# Side-chain changes in a minibinder against a DUF7674 protein

Target, a DUF7674 domain-containing protein from a Lachnospiraceae bacterium: MEMEYNELINDARKRIPEFDAEYRRQREEDILDADSGVHVVFAYAFVPIAVKAAESDDKNLQKEVFGFIEDMAKEKDKAVSEVCDFTVMEGLRDEVSEDILKPLLGRESLLSLSAVSGYMNAGG

Starting binder, 64 residues: MRRERFAKELAEKLKAKGIDPLKISLDGFEREVEKLGMAERASRLFSSIEQAYDFFRVYAKKNR

Predicted complex (target, then binder):
């Protein structure tokens, strides 16, 4: 399934019920609003769910979240793959050790993690 | 966390100047980012000033 930048939020809401619940909570609390962009929504609602998935034993949540991340990483449209690289993977790397992340990631999201780690180590 | 650290530092500096982080406009945000010497960091962290503002607004609401 090809992903479109402008559909990423809706796609994630459909595929990941726990992300949908968190997105709705932040909308209800007026943290996120209709003007919140894709990178912002993923930073504030998706990344916390991905961290939870990575640090839990919930194999279904892990499959939903990290499958979605891999699909974004695979996209040829740079607008989509940049959400993965600059928002999701950076956010995960900040909160979760690489040892925990690596077994959960697919081929393309592993490349994203490696690139992000090199960038973040240099930027210190 | 780099983006969040940016937003936290900016919010603190705006408050110190008497500017409410919840009420700053996009134009005001851009001017203050430039005045405070944070424009280079913003360009490294975000693809545009609009994206940075979008992120900052949510930070301010979450931490109000």

The target site includes an acidic stretch from Glu29 to Asp35, which contains the nonpolar Ile31 and Leu32, and a helix bearing His39, Val40, Ala43 and Tyr44. Phe86, Thr87, Asp94 and Glu95 lie on further helical turns.

All structures, and all verdicts on whether binding rises, falls or holds, are computed rather than measured. Each trial mutates the best binder so far, called the working design.

## 1. K61R

Lys61, in the binder's fourth helix, has no assignable contacts because the starting design cannot be placed reliably. The sequence containing K61R is predicted to bind about as tightly. Arg61 is modelled against the target's Asp30, Ile31 and Asp33, but this brings no clear benefit, and Lys61 stays.

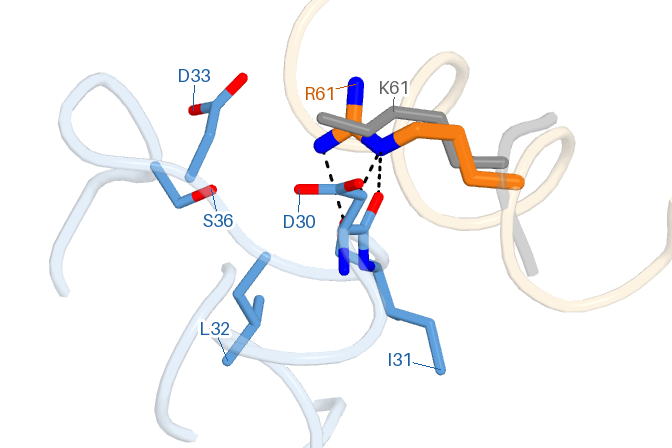
K61R near the target's Asp30, Ile31 and Asp33, with the old side chain gray, the new one orange and target residues blue. Throughout, dashed lines are the polar contacts of just the one model drawn; the description keeps to bonds found in a majority of the models.

## 2. F55M

F55M replaces a ring in the fourth helix of the still unplaced binder with a flexible chain. Given F55M, the model expects diminished binding. The placement remains uncertain, so no contact explains the loss, and Phe55 is retained.

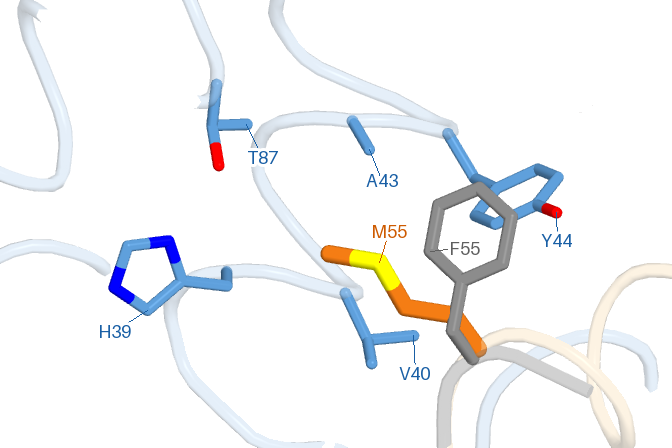
F55M with the target's Val40, Ala43 and Tyr44.

## 3. K62M

K62M removes a positive charge from the same helix, again with no known partners. With K62M in place, predicted binding is weaker than for the working design. No dependable complex emerges to show why, and Lys62 stays.

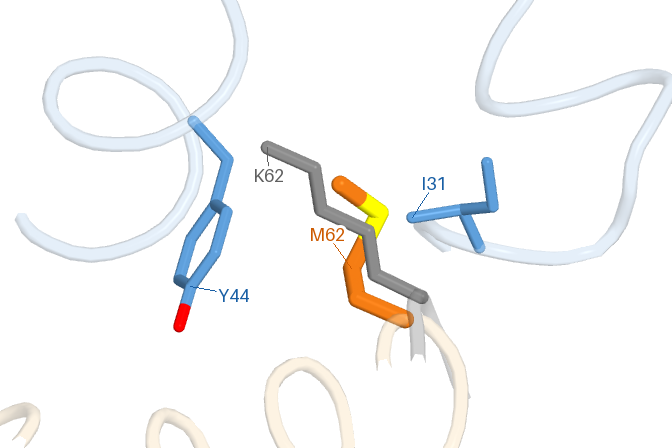
K62M with the target's Ile31 and Tyr44.

## 4. E4F

Glu4, in the binder's first helix, likewise has no defined contacts. Predicted affinity after E4F is greatly improved. The binder now takes a definite position, with Phe4 against the target's Tyr44. A ring probably suits this aromatic neighbor better than a carboxylate does, particularly on an acidic target. E4F is carried forward.

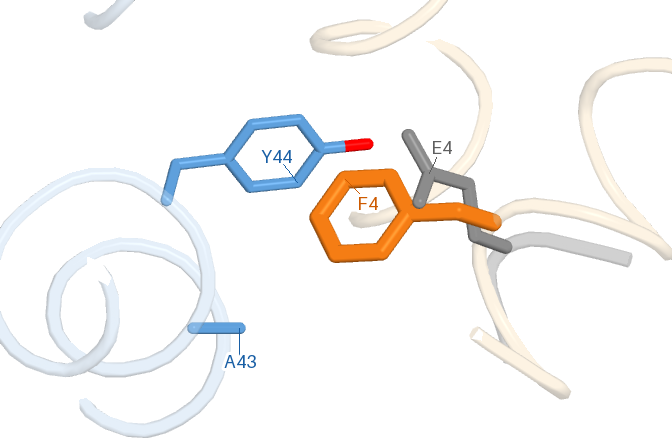
E4F with the target's Ala43 and Tyr44.

## 5. M1F

The binder's N-terminal Met1 lies against the target's Asp94 and Glu95, and its backbone hydrogen-bonds to Asp94. The M1F variant is expected to bind far less strongly. Phe1 keeps only its packing with Asp94, and the binder's distant Arg64 loses a hydrogen bond to the target's Asp30 backbone. The rigid ring may fit poorly enough to shift the binder. Met1 stays.

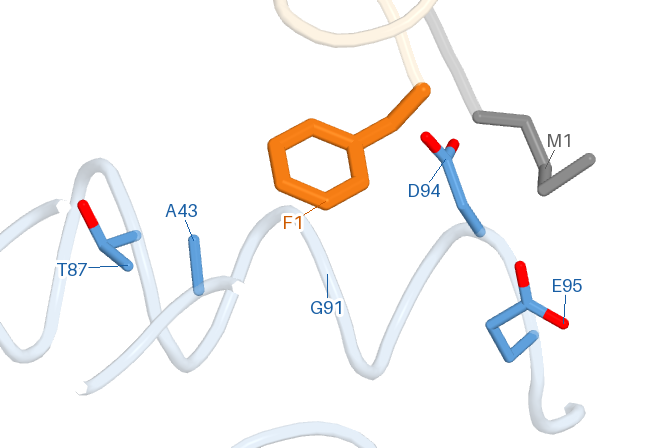
M1F with the target's Asp94 and Glu95.

## 6. K61R

In the working design, Lys61 rests against the target's Asp30 and Ile31 and forms salt bridges with Asp30 and Asp33. The sequence containing K61R is predicted to bind more tightly.

Arg61 keeps the Ile31 packing and Asp33 bridge, and trades the Asp30 bridge for hydrogen bonds to the backbones of Asp30 and Ile31. Elsewhere, the binder's Arg2 reaches the target's Tyr119, while Met1 leaves Glu95. Arginine's broad guanidinium group can engage backbone carbonyls and a carboxylate together, an advantage that, given trial 1, may count only once Phe4 anchors the binder. K61R is adopted.

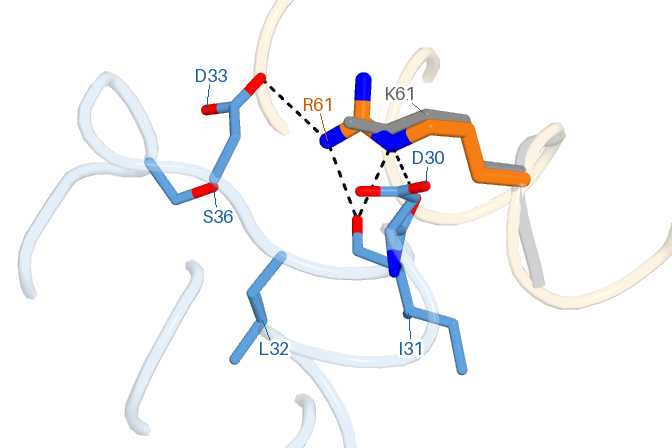
K61R with the target's Asp30, Ile31 and Asp33.

## 7. V58K, R61A, K62T

The binder's Val58 sits among the target's Ile31, Leu32, Val40 and Tyr44, Arg61 grips the acidic loop, and Lys62 leans on Tyr44. Given these mutations, the model expects greatly diminished binding. The binder can no longer be placed reliably. Putting charge in a nonpolar patch and deleting the arginine are both plausible causes, but they are not separated. The variant is dropped.

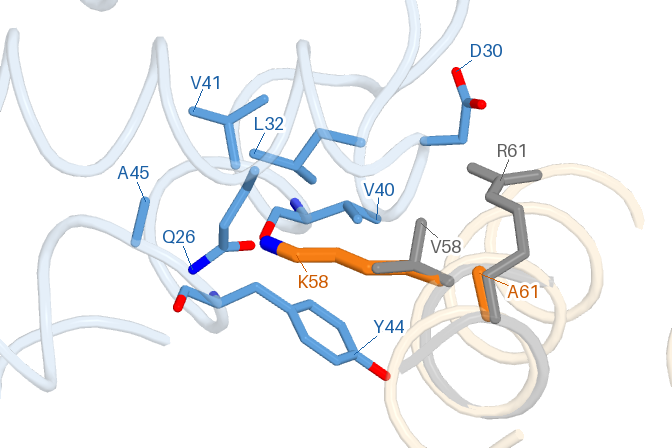
V58K and R61A overlaid on the working design's pose, with the target's Asp30, Leu32, Val40 and Tyr44.

## 8. F55Y

Phe55 contacts the target's Val40 and Tyr44, and its backbone hydrogen-bonds to Tyr44. With F55Y in place, predicted binding is weaker than for the working design. Tyr55 keeps these contacts and adds Ala43. However, the binder's Arg3 moves its hydrogen bond from the target's Thr87 to the Phe86 backbone, and Arg2 leaves Tyr119. The hydroxyl may be awkward to accommodate here. Phe55 stays.

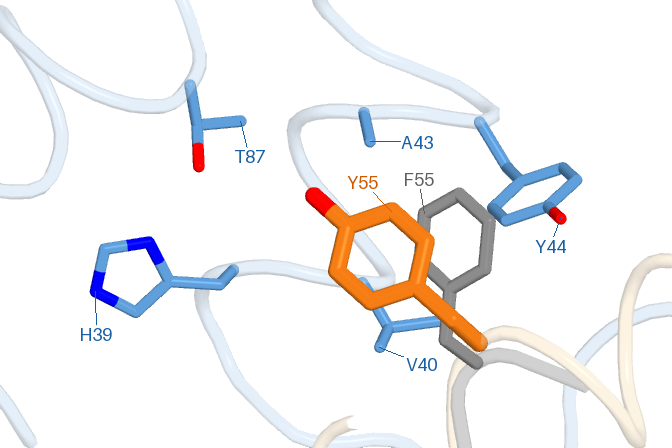
F55Y with the target's Val40, Ala43, Tyr44 and Thr87.

## 9. D54E, Y59F, R64I

The binder's Asp54 touches the target's Ser36 and Val40 and hydrogen-bonds to the Gly37 backbone. Tyr59 bonds through its backbone to the target's Tyr44, and the terminal Arg64 to the target's Glu29 backbone. Predicted affinity after these mutations is sharply reduced, and the placement becomes uncertain. Isoleucine cannot reproduce arginine's side-chain hydrogen bonding, though any of the changes could contribute. None is kept.

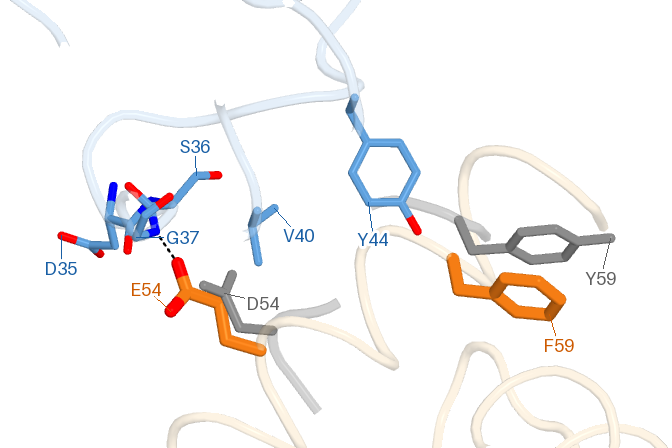
D54E and Y59F with the target's Ser36, Gly37, Val40 and Tyr44.

## 10. R57Y, R61E, R64E

The binder's Arg57 and Arg61 pair with the target's Asp33, while Arg64 reaches the Glu29 backbone. This variant is expected to bind far less strongly. No reliable complex forms in the model, plausibly because a positive face has turned negative opposite an acidic loop. The arginines stay.

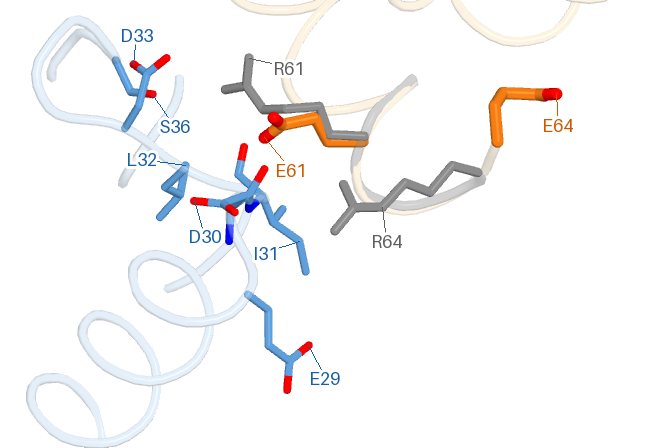
R61E and R64E overlaid on the working design's pose, with the target's Glu29, Asp30, Ile31 and Asp33.

## 11. K35R

Lys35, in the binder's second helix, has no persistent partner on the target. The sequence containing K35R is predicted to bind with essentially unchanged tightness. Arg35 also stays clear and preserves the charge, which probably explains the indifference. The working design stands.

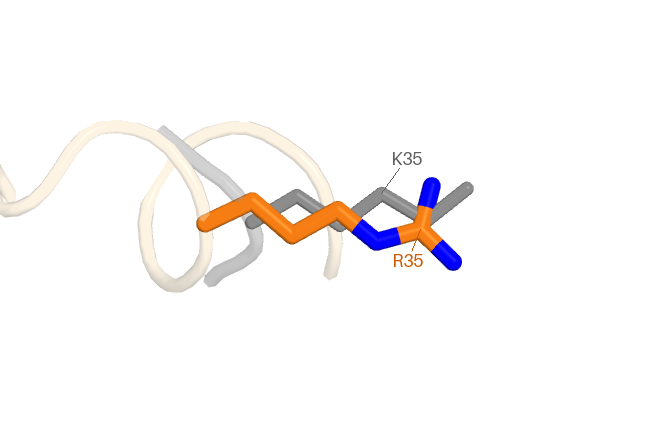
K35R, with no target residue close enough to draw.

## 12. D54E

Asp54, which meets the target's Ser36, Gly37 and Val40, is now lengthened on its own. Given D54E, the model expects diminished binding. Glu54 makes the same contacts, so they do not explain the decline. The mutation is discarded.

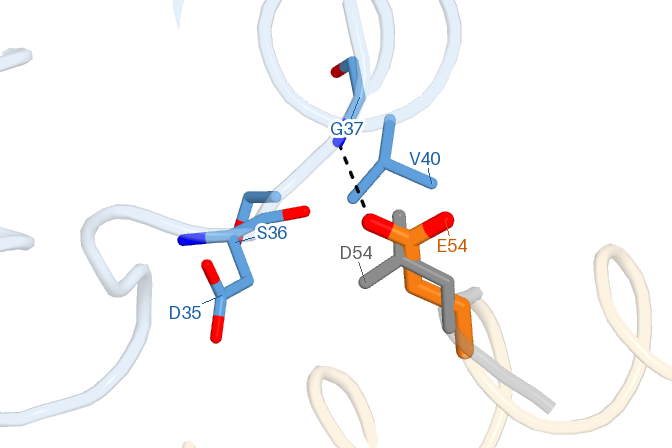
D54E with the target's Asp35, Ser36, Gly37 and Val40.

## 13. F4Y, Q51M, F55I

The binder's Phe4 lies against the target's Ala43 and Tyr44, Gln51 grazes His39, and Phe55 covers Val40 and Tyr44. With these mutations in place, predicted binding is much weaker than for the working design, and the binder's position is unresolved. Losing the ring at 55 is a candidate cause, consistent with trial 2, but is not isolated. None is adopted.

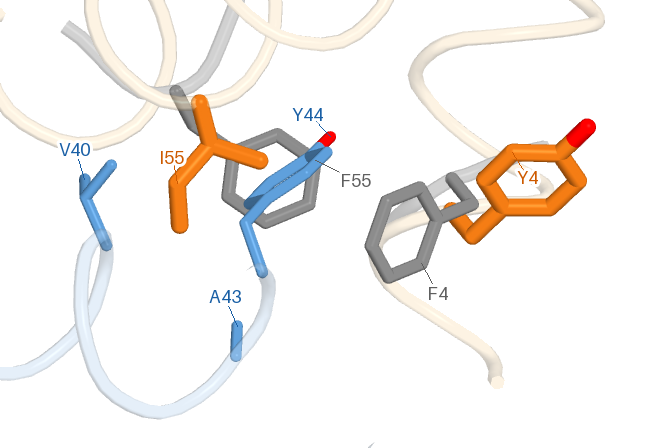
F55I and F4Y with the target's Val40, Ala43 and Tyr44.

## 14. F4R, V58A, R61K

The binder's Phe4 and Val58 both contact the target's Tyr44, Val58 also reaches Ile31, Leu32 and Val40, and Arg61 holds the acidic loop. Predicted affinity after these mutations is reduced. Arg4 finds no lasting partner, and Ala58 reaches only Tyr44. Lys61 forms salt bridges but lacks the backbone hydrogen bonds, while the binder's Lys62 gains contact with Ile31. Thinner nonpolar packing probably contributes, and the variant is set aside.

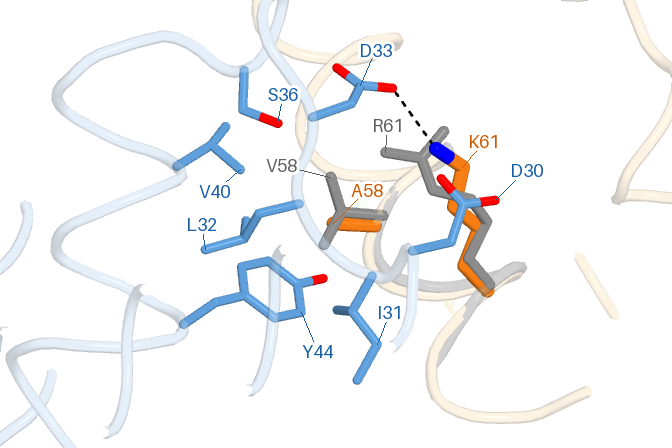
R61K and V58A with the target's Ile31, Leu32, Asp33, Val40 and Tyr44.

## 15. F55K

Lysine replaces the ring that covers the target's Val40 and Tyr44. The F55K variant is expected to bind far less strongly, and it cannot be placed with confidence. A charged group is probably costly on this largely nonpolar surface. Phe55 stays.

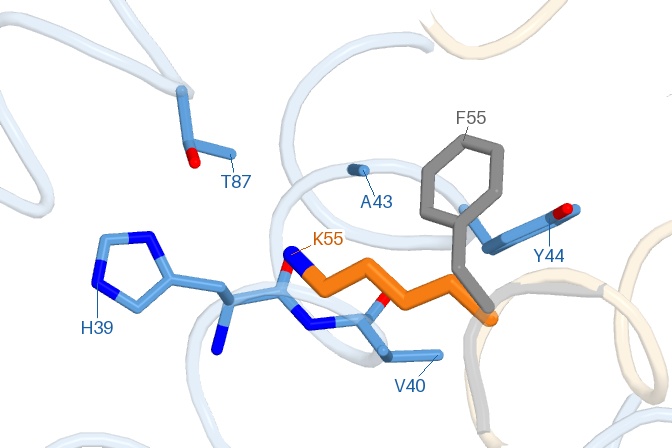
F55K overlaid on the working design's pose, with the target's Val40, Ala43 and Tyr44.

## 16. R3K, F4Y, D54F

The binder's Arg3 hydrogen-bonds to the target's Thr87, Phe4 contacts Ala43 and Tyr44, and Asp54 meets Ser36, Gly37 and Val40. The sequence containing these mutations is predicted to bind more tightly.

Lys3 bonds to the target's Phe86 backbone, Tyr4 bonds to the Ala43 backbone while staying against Tyr44, and Phe54 lies over Asp35 and Ser36. The binder's Arg2 loses its Tyr119 contact, and Arg61 its bond to Asp30. Removing an acid near the target's Asp35 may relieve repulsion, although no mutation is tested alone. All three are carried forward.

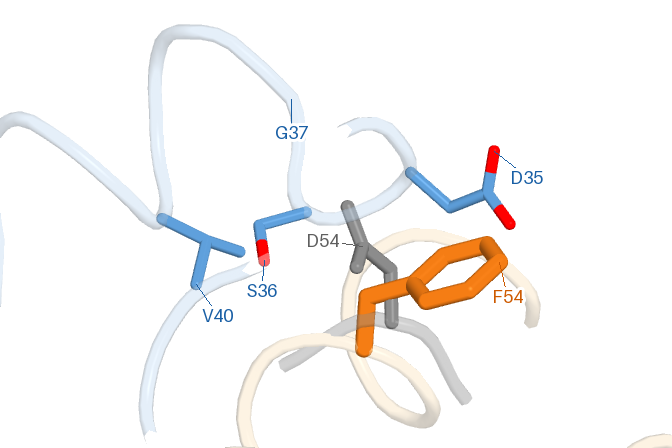
D54F with the target's Asp35, Ser36, Gly37 and Val40.

## 17. Y4F, R31E, K35R

Tyr4 engages the target's Ala43 and Tyr44, whereas the binder's Arg31 and Lys35 make no sustained contact. Given these mutations, the model expects essentially unaltered binding. Phe4 loses the hydrogen bond but still meets Tyr44, and the other two positions remain free. This suggests that the ring matters more than its hydroxyl. The working design stands.

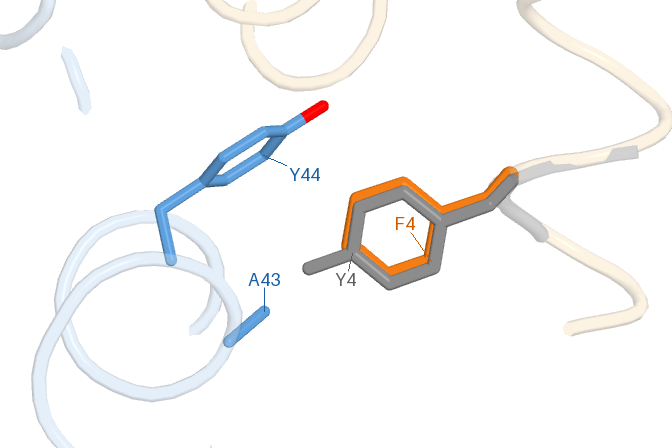
Y4F with the target's Ala43 and Tyr44.

## 18. K3L, R44H, F55T

The binder's Lys3 bonds to the target's Phe86 backbone, its Arg44 brushes Tyr119, and its Phe55 rests on the target's Ala43 and Tyr44. With these mutations in place, predicted binding is much weaker than for the working design, and no dependable placement remains. Leucine lacks the hydrogen-bonding amine and threonine covers less surface than a ring, so several losses may combine. The variant is dropped.

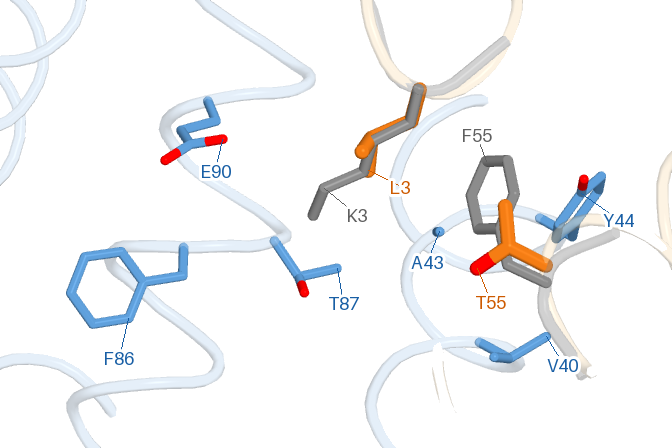
K3L and F55T overlaid on the working design's pose, with the target's Ala43, Tyr44 and Phe86.

## 19. Q51E

The binder's Gln51 lies against the target's His39. Predicted affinity after Q51E is sharply reduced. Glu51 still touches His39, but the binder's Phe54 loses contact with Ser36. That small change hardly explains so large a loss, which may instead reflect added negative charge near an acidic surface. Gln51 stays.

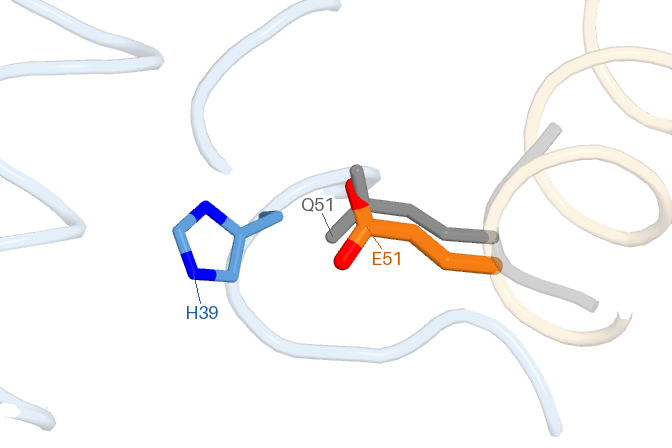
Q51E with the target's His39.

## The best design and what the target favors

The best design comes from trial 16. It differs from the start by R3K, E4Y, D54F and K61R, and is predicted to bind far better, with a confidently modelled interface.

Final sequence: MRKYRFAKELAEKLKAKGIDPLKISLDGFEREVEKLGMAERASRLFSSIEQAYFFFRVYARKNR

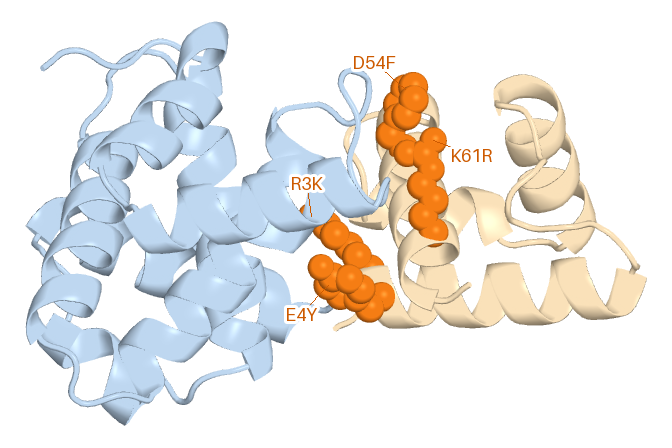
The final complex, with the target pale blue, the binder pale orange and side chains that differ from the start as orange spheres.

The predictions favor a nonpolar core around the target's Tyr44. It is formed by phenylalanine or tyrosine at binder position 4, phenylalanine at 55 and valine at 58, with Lys62 alongside and a hydrogen bond from the Tyr59 backbone. Position 55 appears especially selective, since even tyrosine fares worse.

Opposite the target's acidic loop, the predictions favor positive side chains, particularly arginine at binder position 61, supported by Arg57 and Arg64. At the edges, the best design uses Met1 against the target's Asp94, Lys3 at the Phe86 backbone, neutral Gln51 against His39, and Phe54 over Asp35 and Ser36.

The changes to avoid, on these predictions, are glutamate at binder position 4, 51 or 54, acids in place of the loop-facing arginines, charged or smaller side chains in the core, and phenylalanine at position 1. Binder positions 31 and 35, away from the interface, appear tolerant.